The target is a CHC2-type zinc finger domain from a betaproteobacterial protein. Its sequence is: MNTARFERSTLPDPVAYFNREGLRLVGRGRWRSVVCPFHDDARPSLRVNVDTGAYKCMACGAKGGDVLAFHRQRHGLSFVQAARDLGAMA

The binder is a nanobody, numbered sequentially along its chain, and it starts as: DVQLVESGGGLVQPGGSLRLSCAASGDTFSRLIMGWYRQAPGKQRELVATIPGGGSGNYADSVKGRFTISRDNAKNTVYLQMNSLRPEDTAVYYCNAIRYDYGGEQLSYWGQGTLVTVSS

Predicted complex (target, then binder):
Amino acid sequence: MNTARFERSTLPDPVAYFNREGLRLVGRGRWRSVVCPFHDDARPSLRVNVDTGAYKCMACGAKGGDVLAFHRQRHGLSFVQAARDLGAMA
Amino acid sequence: DVQLVESGGGLVQPGGSLRLSCAASGDTFSRLIMGWYRQAPGKQRELVATIPGGGSGNYADSVKGRFTISRDNAKNTVYLQMNSLRPEDTAVYYCNAIRYDYGGEQLSYWGQGTLVTVSS
């Protein structure tokens, strides 16, 4: 069958995902900081929500609503490619 | 290795427009996070704009509303449309490409730069 579907509930936990991507989370609580992967500097300017995977860079403005958006943007992937990588296609 | 070649710089009057281009080679272009940075004489290089392969453009506050970054993945080219130019936009503009390998290691590549002078 070729009717695979996206299933949001199978996306990885944001903390586990960011650790897998090699991002060092700084701080405590719901919003943490990492060095932004979307522009070249060493400042931890990207704010990430460890519950939802939402992110916004305070320096370059990169943003998204979940780890799927993050994965797509960091690696230049289509929706389906990123969803497959993250185990969210049934 | 990624190679980047900028073009489109020049002299322009305040209020004018220029379009910069950067041709990329040596990797799958859609995997590259492309960007523009600039360095004015005596100043540190600063971020202007970035655009991931599957995303929208992101901008430094100083250029929002005046500059637009875009990419043409069929031509392996990123563009910076600069409108309403001001003398403080005078700088060498550098194209940048960021790629992440498996495991998250960052590889960053830079062009040689193209000079933009905004002057009457």
């Amino acid at each position: 069958m070729n009717t695979a579907r996206f299933e949001r509930s199978t996306l990885p936990d944001p903390v586990a995902y960011f650790n897998r991507e090699g991002l060092r989370l700084v701080g405590r609580g719901r919003w943490r900081s990492v060095v932004c992967p979307f522009h070249d500097d060493a400042r931890p300017s990207l704010r990430v929500n460890v519950d939802t995977g939402a992110y916004k860079c305070m320096a370059c403005g990169a943003k998204g609503g979940d780890v799927l958006a993050f994965h797509r943007q960091r690696h230049g992937l289509s929706f389906v490619q990123a969803a497959r990588d993250l185990g969210a296609m049934a | 290795d990624v190679q980047l070649v900028e073009s489109g710089g020049g002299l322009v009057q305040p209020g004018g427009s220029l379009r910069l281009s950067c041709a990329a080679s040596g990797d799958t272009f859609s995997r590259l996070i492309m960007g523009w940075y600039r360095q004015a004489p005596g100043k540190q290089r600063e971020l202007v704009a970035t655009i991931p392969g599957g995303g929208s453009g992101n901008y430094a506050d100083s250029v929002k509303g005046r500059f637009t970054i875009s990419r043409d993945n069929a031509k392996n080219t990123v563009y910076l449309q600069m409108n309403s130019l001001r003398p403080e936009d005078t700088a060498v503009y550098y194209c940048n490409a960021i790629r992440y390998d498996y495991g998250g290691e960052q590889l960053s590549y830079w062009g040689q730069g193209t000079l933009v002078t905004v002057s009457s």

The site on the target combines a loop running from Pro37 to Asp41, a turn around Cys60, and a helix ending at Arg74 and His75. It offers rings to pack against, exposed backbone carbonyls and both kinds of charge. No binding measurements enter this account, and every structure and effect is predicted. Each trial changes the nanobody and is compared with the parent, the best design so far.

The first trial combines p.Arg31Lys in CDR1, where arginine grazes target Arg74 and His75, with p.Ser108Ile in CDR3, where serine hydrogen-bonds to target Asp40. The variant is predicted to bind worse and has no reliable pose. Isoleucine lacks the hydroxyl for that bond, which may matter.

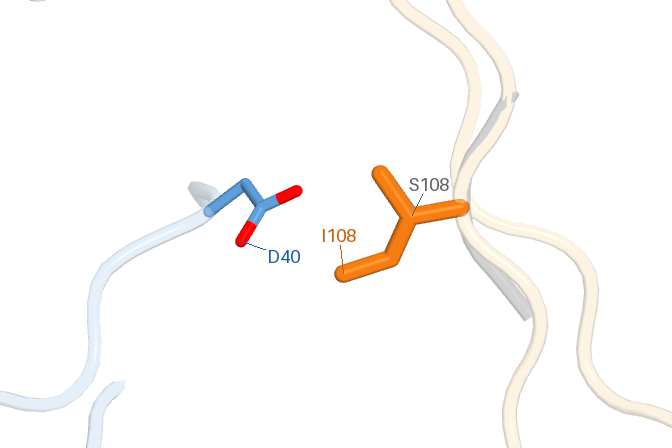
The change p.Ser108Ile near target Asp40, laid onto the parent's pose, with the old side chain gray, the new one orange and target residues blue. In every panel, a dashed line is a polar contact in that particular model; the text follows the consensus of the predictions, so the two can differ.

Next come p.Ile33Leu and p.Tyr100Asn. Ile33 in CDR1 rests on target Phe38 and Arg74, while Tyr100 in CDR3 lies against target Pro37 and Arg74 and hydrogen-bonds to the Pro37 backbone. Binding is less likely, by the model, and the placement is uncertain. Asparagine probably covers too little of that surface.

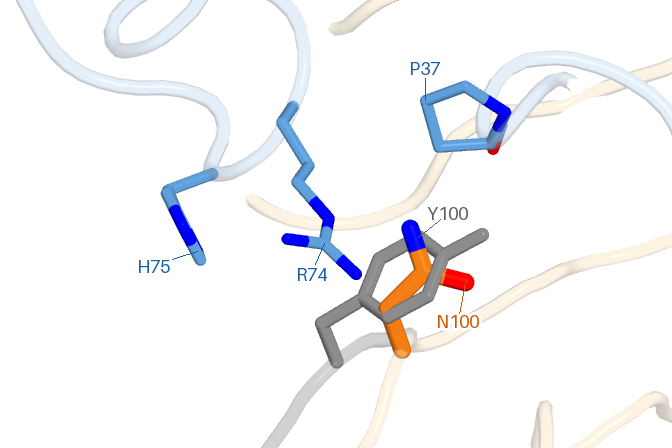
The change p.Tyr100Asn on the parent's pose, with target Pro37, Arg74 and His75.

The pair p.Pro52Arg and p.Tyr100Phe alters the same tyrosine and a CDR2 proline that touches target Gln73. Predicted binding weakens, without a dependable pose. Phenylalanine keeps a ring but cannot donate the hydrogen bond, and arginine may be unwelcome near the target's basic helix.

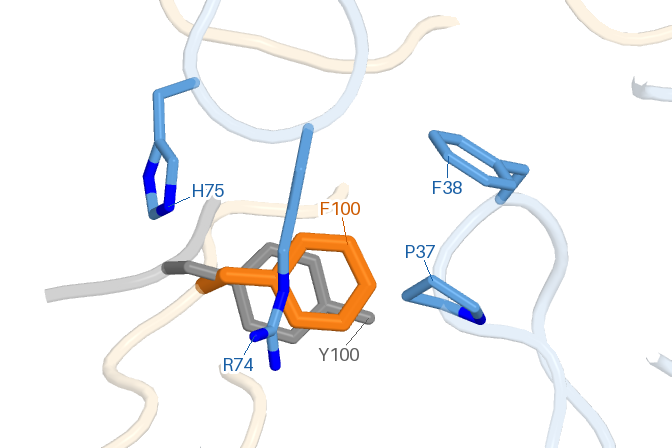
The change p.Tyr100Phe on the parent's pose, with target Pro37, Phe38, Arg74 and His75.

With p.Ser30Asn and p.Ile98Asn, the nanobody gives up a serine brushing target Gly76 and a CDR3 isoleucine lying against target His39 and Asp40. This variant is predicted to bind worse, and its position is unresolved. A polar amide may be a poor substitute for the isoleucine's packing.

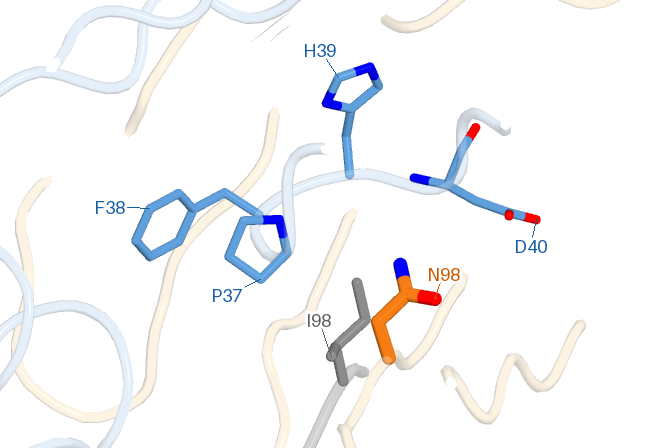
The change p.Ile98Asn beside target residues Pro37 to Asp40.

In CDR2, p.Thr50Val and p.Asn58Asp replace a threonine touching target His39 and an asparagine touching target Gly61 and Ala62. The model makes binding less likely and settles on no clear pose. Valine is close to threonine in shape, so the new negative charge is my first suspect.

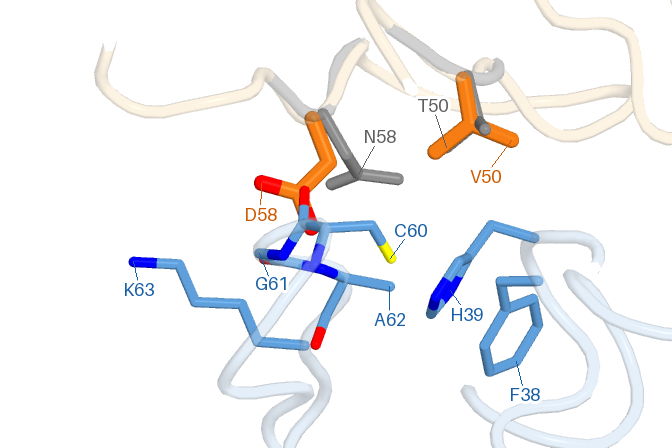
The changes p.Thr50Val and p.Asn58Asp on the parent's pose, near target His39, Cys60, Gly61 and Ala62.

Two tyrosines change in p.Tyr59Trp and p.Tyr100Ala. The first makes a backbone-to-backbone hydrogen bond with target Cys60, and the second covers target Pro37 and Arg74. The prediction is weaker binding, with no trustworthy placement. A backbone bond needs no particular side chain, so losing the ring at 100 seems the likelier cause.

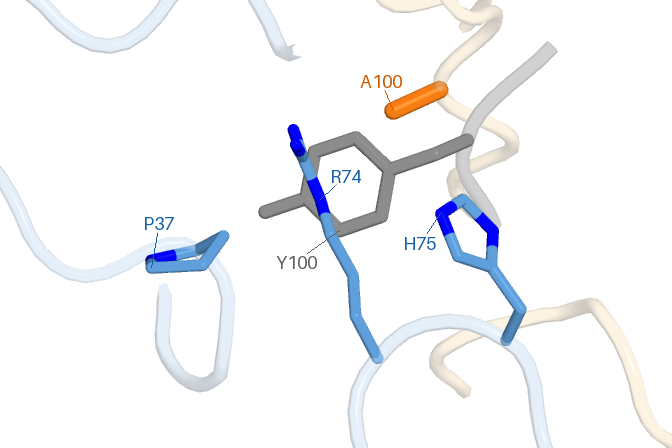
The change p.Tyr100Ala beside target Pro37, Arg74 and His75.

The changes p.Arg31His and p.Ile98Glu affect the arginine's light contact with the target helix and the isoleucine's packing on target His39 and Asp40. The pair is predicted to bind worse and cannot be placed with confidence. A glutamate beside target Asp40 would plausibly be repelled.

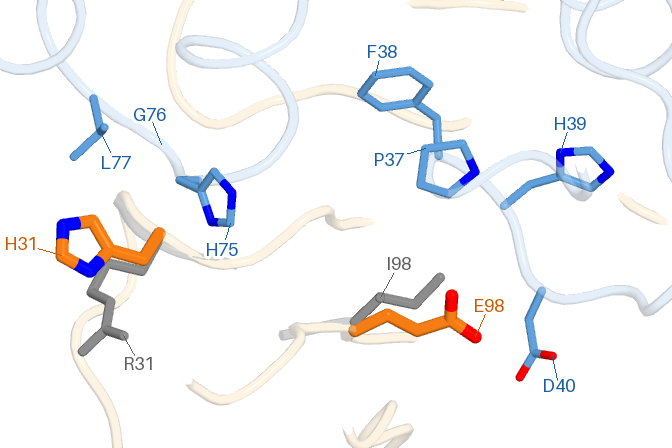
The changes p.Arg31His and p.Ile98Glu on the parent's pose, near target His39, Asp40 and His75.

Within CDR3, p.Tyr100Trp replaces the ring on target Pro37 and Arg74, and p.Glu105Ser replaces a residue with no steady contact. This variant is predicted to bind far more tightly and becomes the parent. Trp100 keeps the packing and the bond to the Pro37 backbone, while Ser105 stays clear of the target. Elsewhere, nanobody Arg31 gains a bond to the target His75 backbone, and nanobody Tyr102 settles against target His71 and His75. The broad indole may seat the loop better, though both changes arrive together.

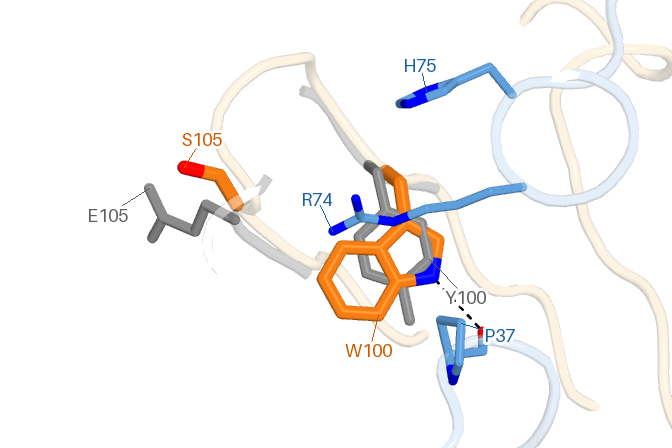
The changes p.Tyr100Trp and p.Glu105Ser, with target Pro37, Arg74 and His75.

Then p.Trp100Tyr restores the earlier ring on target Pro37 and Arg74, alongside p.Tyr102Arg, at a tyrosine that touches both helix histidines and hydrogen-bonds to target Asp85. Predicted binding is worse. Tyr100 keeps the Pro37 and Arg74 contacts, but Arg102 finds no steady partner. Backbone bonds from nanobody Arg31 to target His75 and nanobody Gly104 to target Glu21 disappear, suggesting a looser hold on this side.

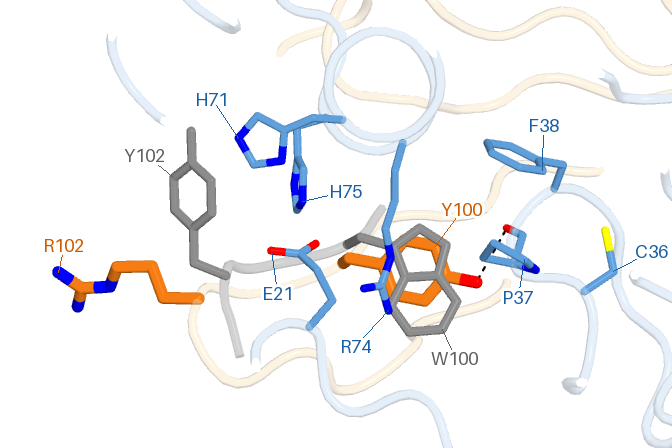
The changes p.Trp100Tyr and p.Tyr102Arg near target Glu21, Pro37, His71, Arg74 and His75.

The change p.Thr50Val returns, at the threonine against target His39, now with p.Gln106Lys at a CDR3 glutamine lacking steady contact. The variant is predicted to bind better, and both changes are kept. Val50 touches target Cys60 as well as His39, and Lys106 forms a salt bridge with target Asp40, although nanobody Tyr37 stops packing on that aspartate. Nonpolar contact and charge pairing could each contribute. Valine's presence here also strengthens the suspicion of p.Asn58Asp.

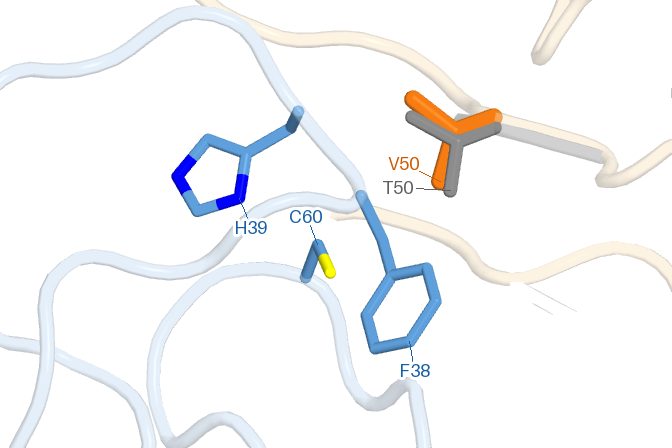
The change p.Thr50Val beside target Phe38, His39 and Cys60.

Two reversions, p.Trp100Tyr and p.Lys106Gln, replace the indole on target Pro37 and Arg74 and the lysine paired with target Asp40. By the model, binding is far less likely. Tyr100 makes the same kinds of contact and nanobody Tyr37 regains its packing, but Gln106 only skims Asp40. The lost salt bridge and the smaller ring may both count.

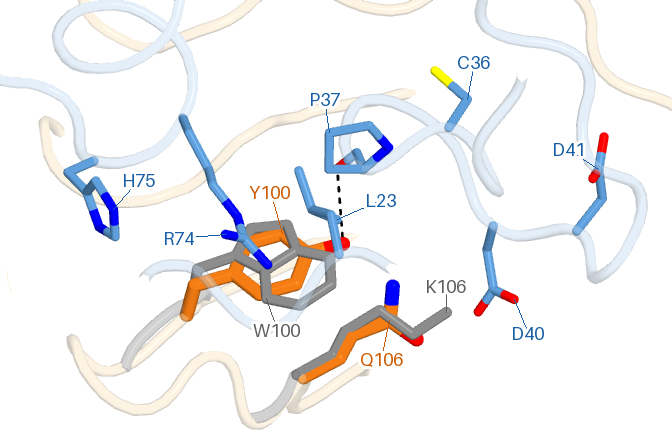
The changes p.Trp100Tyr and p.Lys106Gln near target Pro37, Asp40, Arg74 and His75.

Back in CDR2, p.Gly54Thr adds a side chain where there is no steady contact, and p.Tyr59Leu replaces the residue bonded to the target Cys60 backbone. Tighter binding is predicted, and this becomes the parent. Thr54 hydrogen-bonds to the backbone of target Arg72 and rests on Gly76. Leu59 only grazes Cys60, and nanobody Asn58 leaves target Ala62. The new grip on the helix end appears to outweigh these losses.

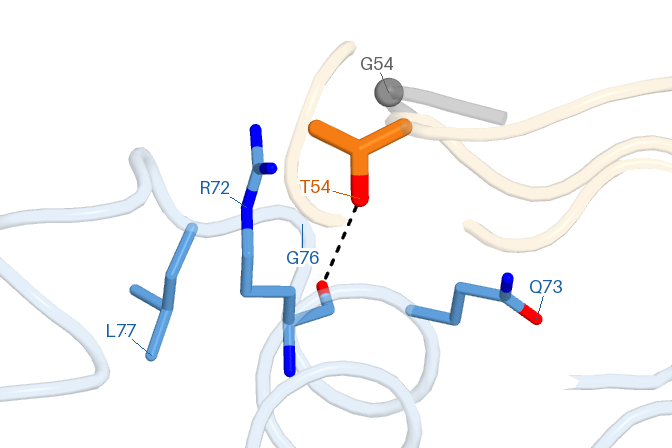
The change p.Gly54Thr beside target Arg72, Gln73, Gly76 and Leu77.

The pair p.Val50Tyr and p.Trp100Ile replaces the valine against target His39 and Cys60 and the tryptophan on target Pro37 and Arg74, whose backbone now also bonds to target His75. The variant is predicted to bind far worse, with no credible pose. Tyrosine may crowd position 50, while isoleucine supplies neither a flat face nor a side-chain donor.

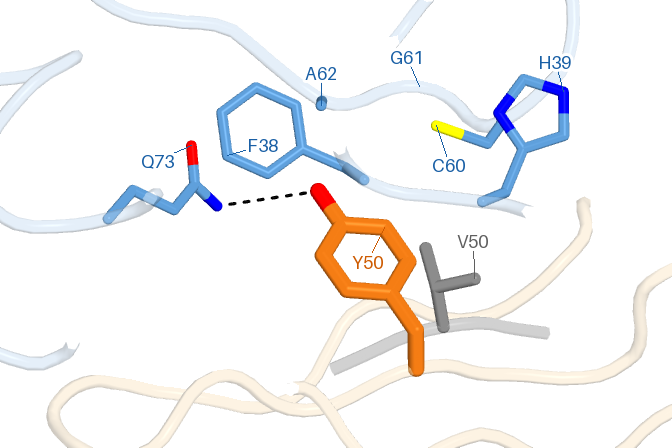
The change p.Val50Tyr near target Phe38, His39, Cys60 and Gln73.

In p.Ile33Thr and p.Gly104Phe, the isoleucine spans target Phe38 and Arg74, and the glycine brushes target Glu21 and Arg74. Predicted binding falls sharply. Thr33 touches only Phe38, while Phe104 lies on target Glu21 and Gly22. Nanobody Trp100 reaches target Leu23 but loses its Pro37 bond, and nanobody Lys106 trades its salt bridge for bonds to the target Cys36 and His39 backbones. CDR3 seems displaced, and its new contacts do not appear to compensate.

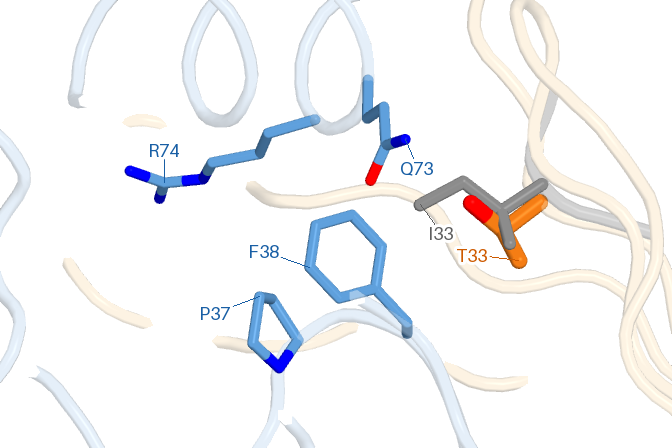
The change p.Ile33Thr beside target Pro37, Phe38, Gln73 and Arg74.

Next are p.Arg31Leu, at the arginine that packs and hydrogen-bonds at target His75, and p.Ile98Trp, at the isoleucine on target His39 and Asp40. The model finds binding much less likely and gives no firm placement. Leucine cannot make the arginine's bond, and tryptophan may be too large against the loop.

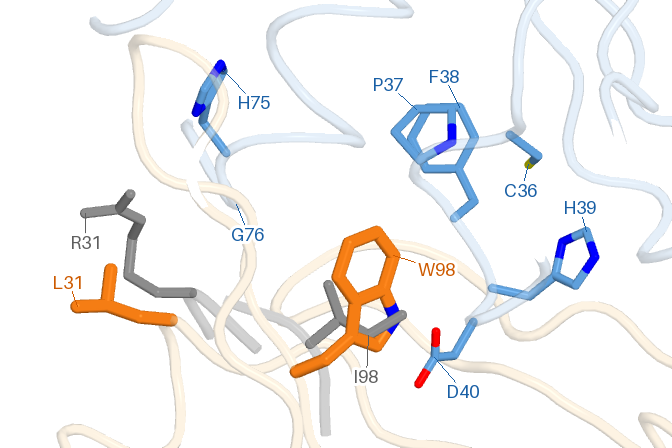
The changes p.Arg31Leu and p.Ile98Trp near target His39, Asp40 and His75.

The changes p.Arg31Glu and p.Trp100Arg alter two residues bonded to target His75, the second also covering Pro37 and Arg74. Much weaker binding is predicted. Glu31 hardly reaches His75. Arg100 packs and bonds there, but leaves Pro37 and sits close to the positive Arg74, probably at a cost. A few backbone bonds appear, while nanobody Ile33, Leu47 and Tyr102 each lose a packing contact.

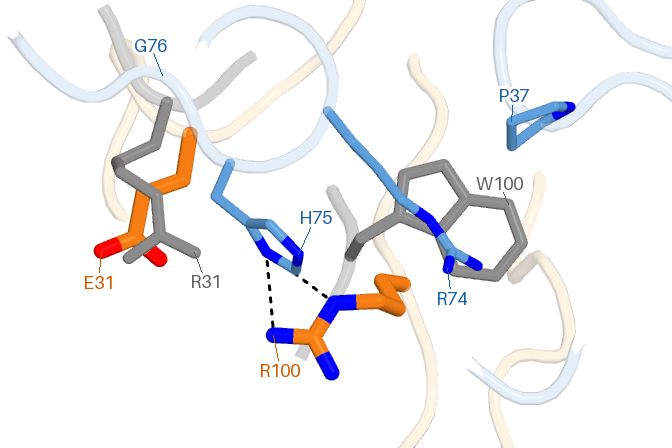
The changes p.Arg31Glu and p.Trp100Arg beside target Pro37, Arg74, His75 and Gly76.

With p.Arg31Thr and p.Trp100Phe, the same anchors on target His75, Pro37 and Arg74 change again. The variant is predicted to bind far worse. Thr31 only grazes the helix, and Phe100 keeps the packing but neither hydrogen bond. Despite some new contacts, nanobody Lys106 loses its salt bridge, and Ile33 and Tyr102 each lose a helix contact. Ring packing alone seems insufficient.

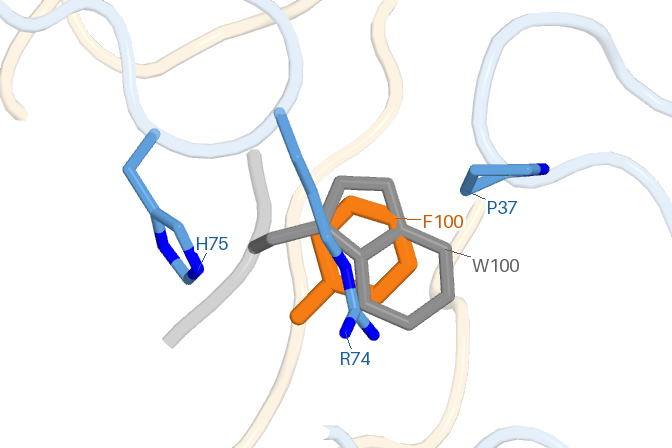
The change p.Trp100Phe beside target Pro37, Arg74 and His75.

The best design carries p.Thr50Val, p.Gly54Thr, p.Tyr59Leu, p.Tyr100Trp, p.Glu105Ser and p.Gln106Lys. It is predicted to bind far better than the start, with a confidently modelled interface. Its sequence is: DVQLVESGGGLVQPGGSLRLSCAASGDTFSRLIMGWYRQAPGKQRELVAVIPGTGSGNLADSVKGRFTISRDNAKNTVYLQMNSLRPEDTAVYYCNAIRWDYGGSKLSYWGQGTLVTVSS

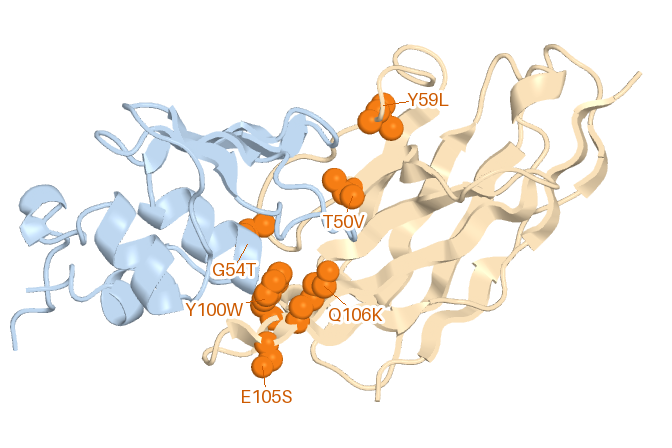
The final complex, with the target pale blue, the nanobody pale orange and the changed side chains as orange spheres.

Because every change came paired, individual preferences remain inferences. The predictions favor a large aromatic hydrogen-bond donor at nanobody position 100, preferably tryptophan, lying across target Pro37 and Arg74. Around it, the target's helix end suits donors from the nanobody: Arg31 to the His75 backbone, Thr54 to the Arg72 backbone, and Tyr102 packing on His75 while bonding to Asp85.

Target Asp40 favors a positive partner and polar donors, supplied by nanobody Lys106, Ser108 and Tyr37, with Trp110 packed alongside. Target Phe38, His39 and Cys60 favor modest aliphatic side chains, supplied by nanobody Ile33, Leu47, Val50 and Ile98. On the nanobody, the predictions argue against bulky rings at 50, 98 or 104, acids at 58 or 98, arginine at 100 or 102, and giving up the donors at 31, 100, 106 or 108.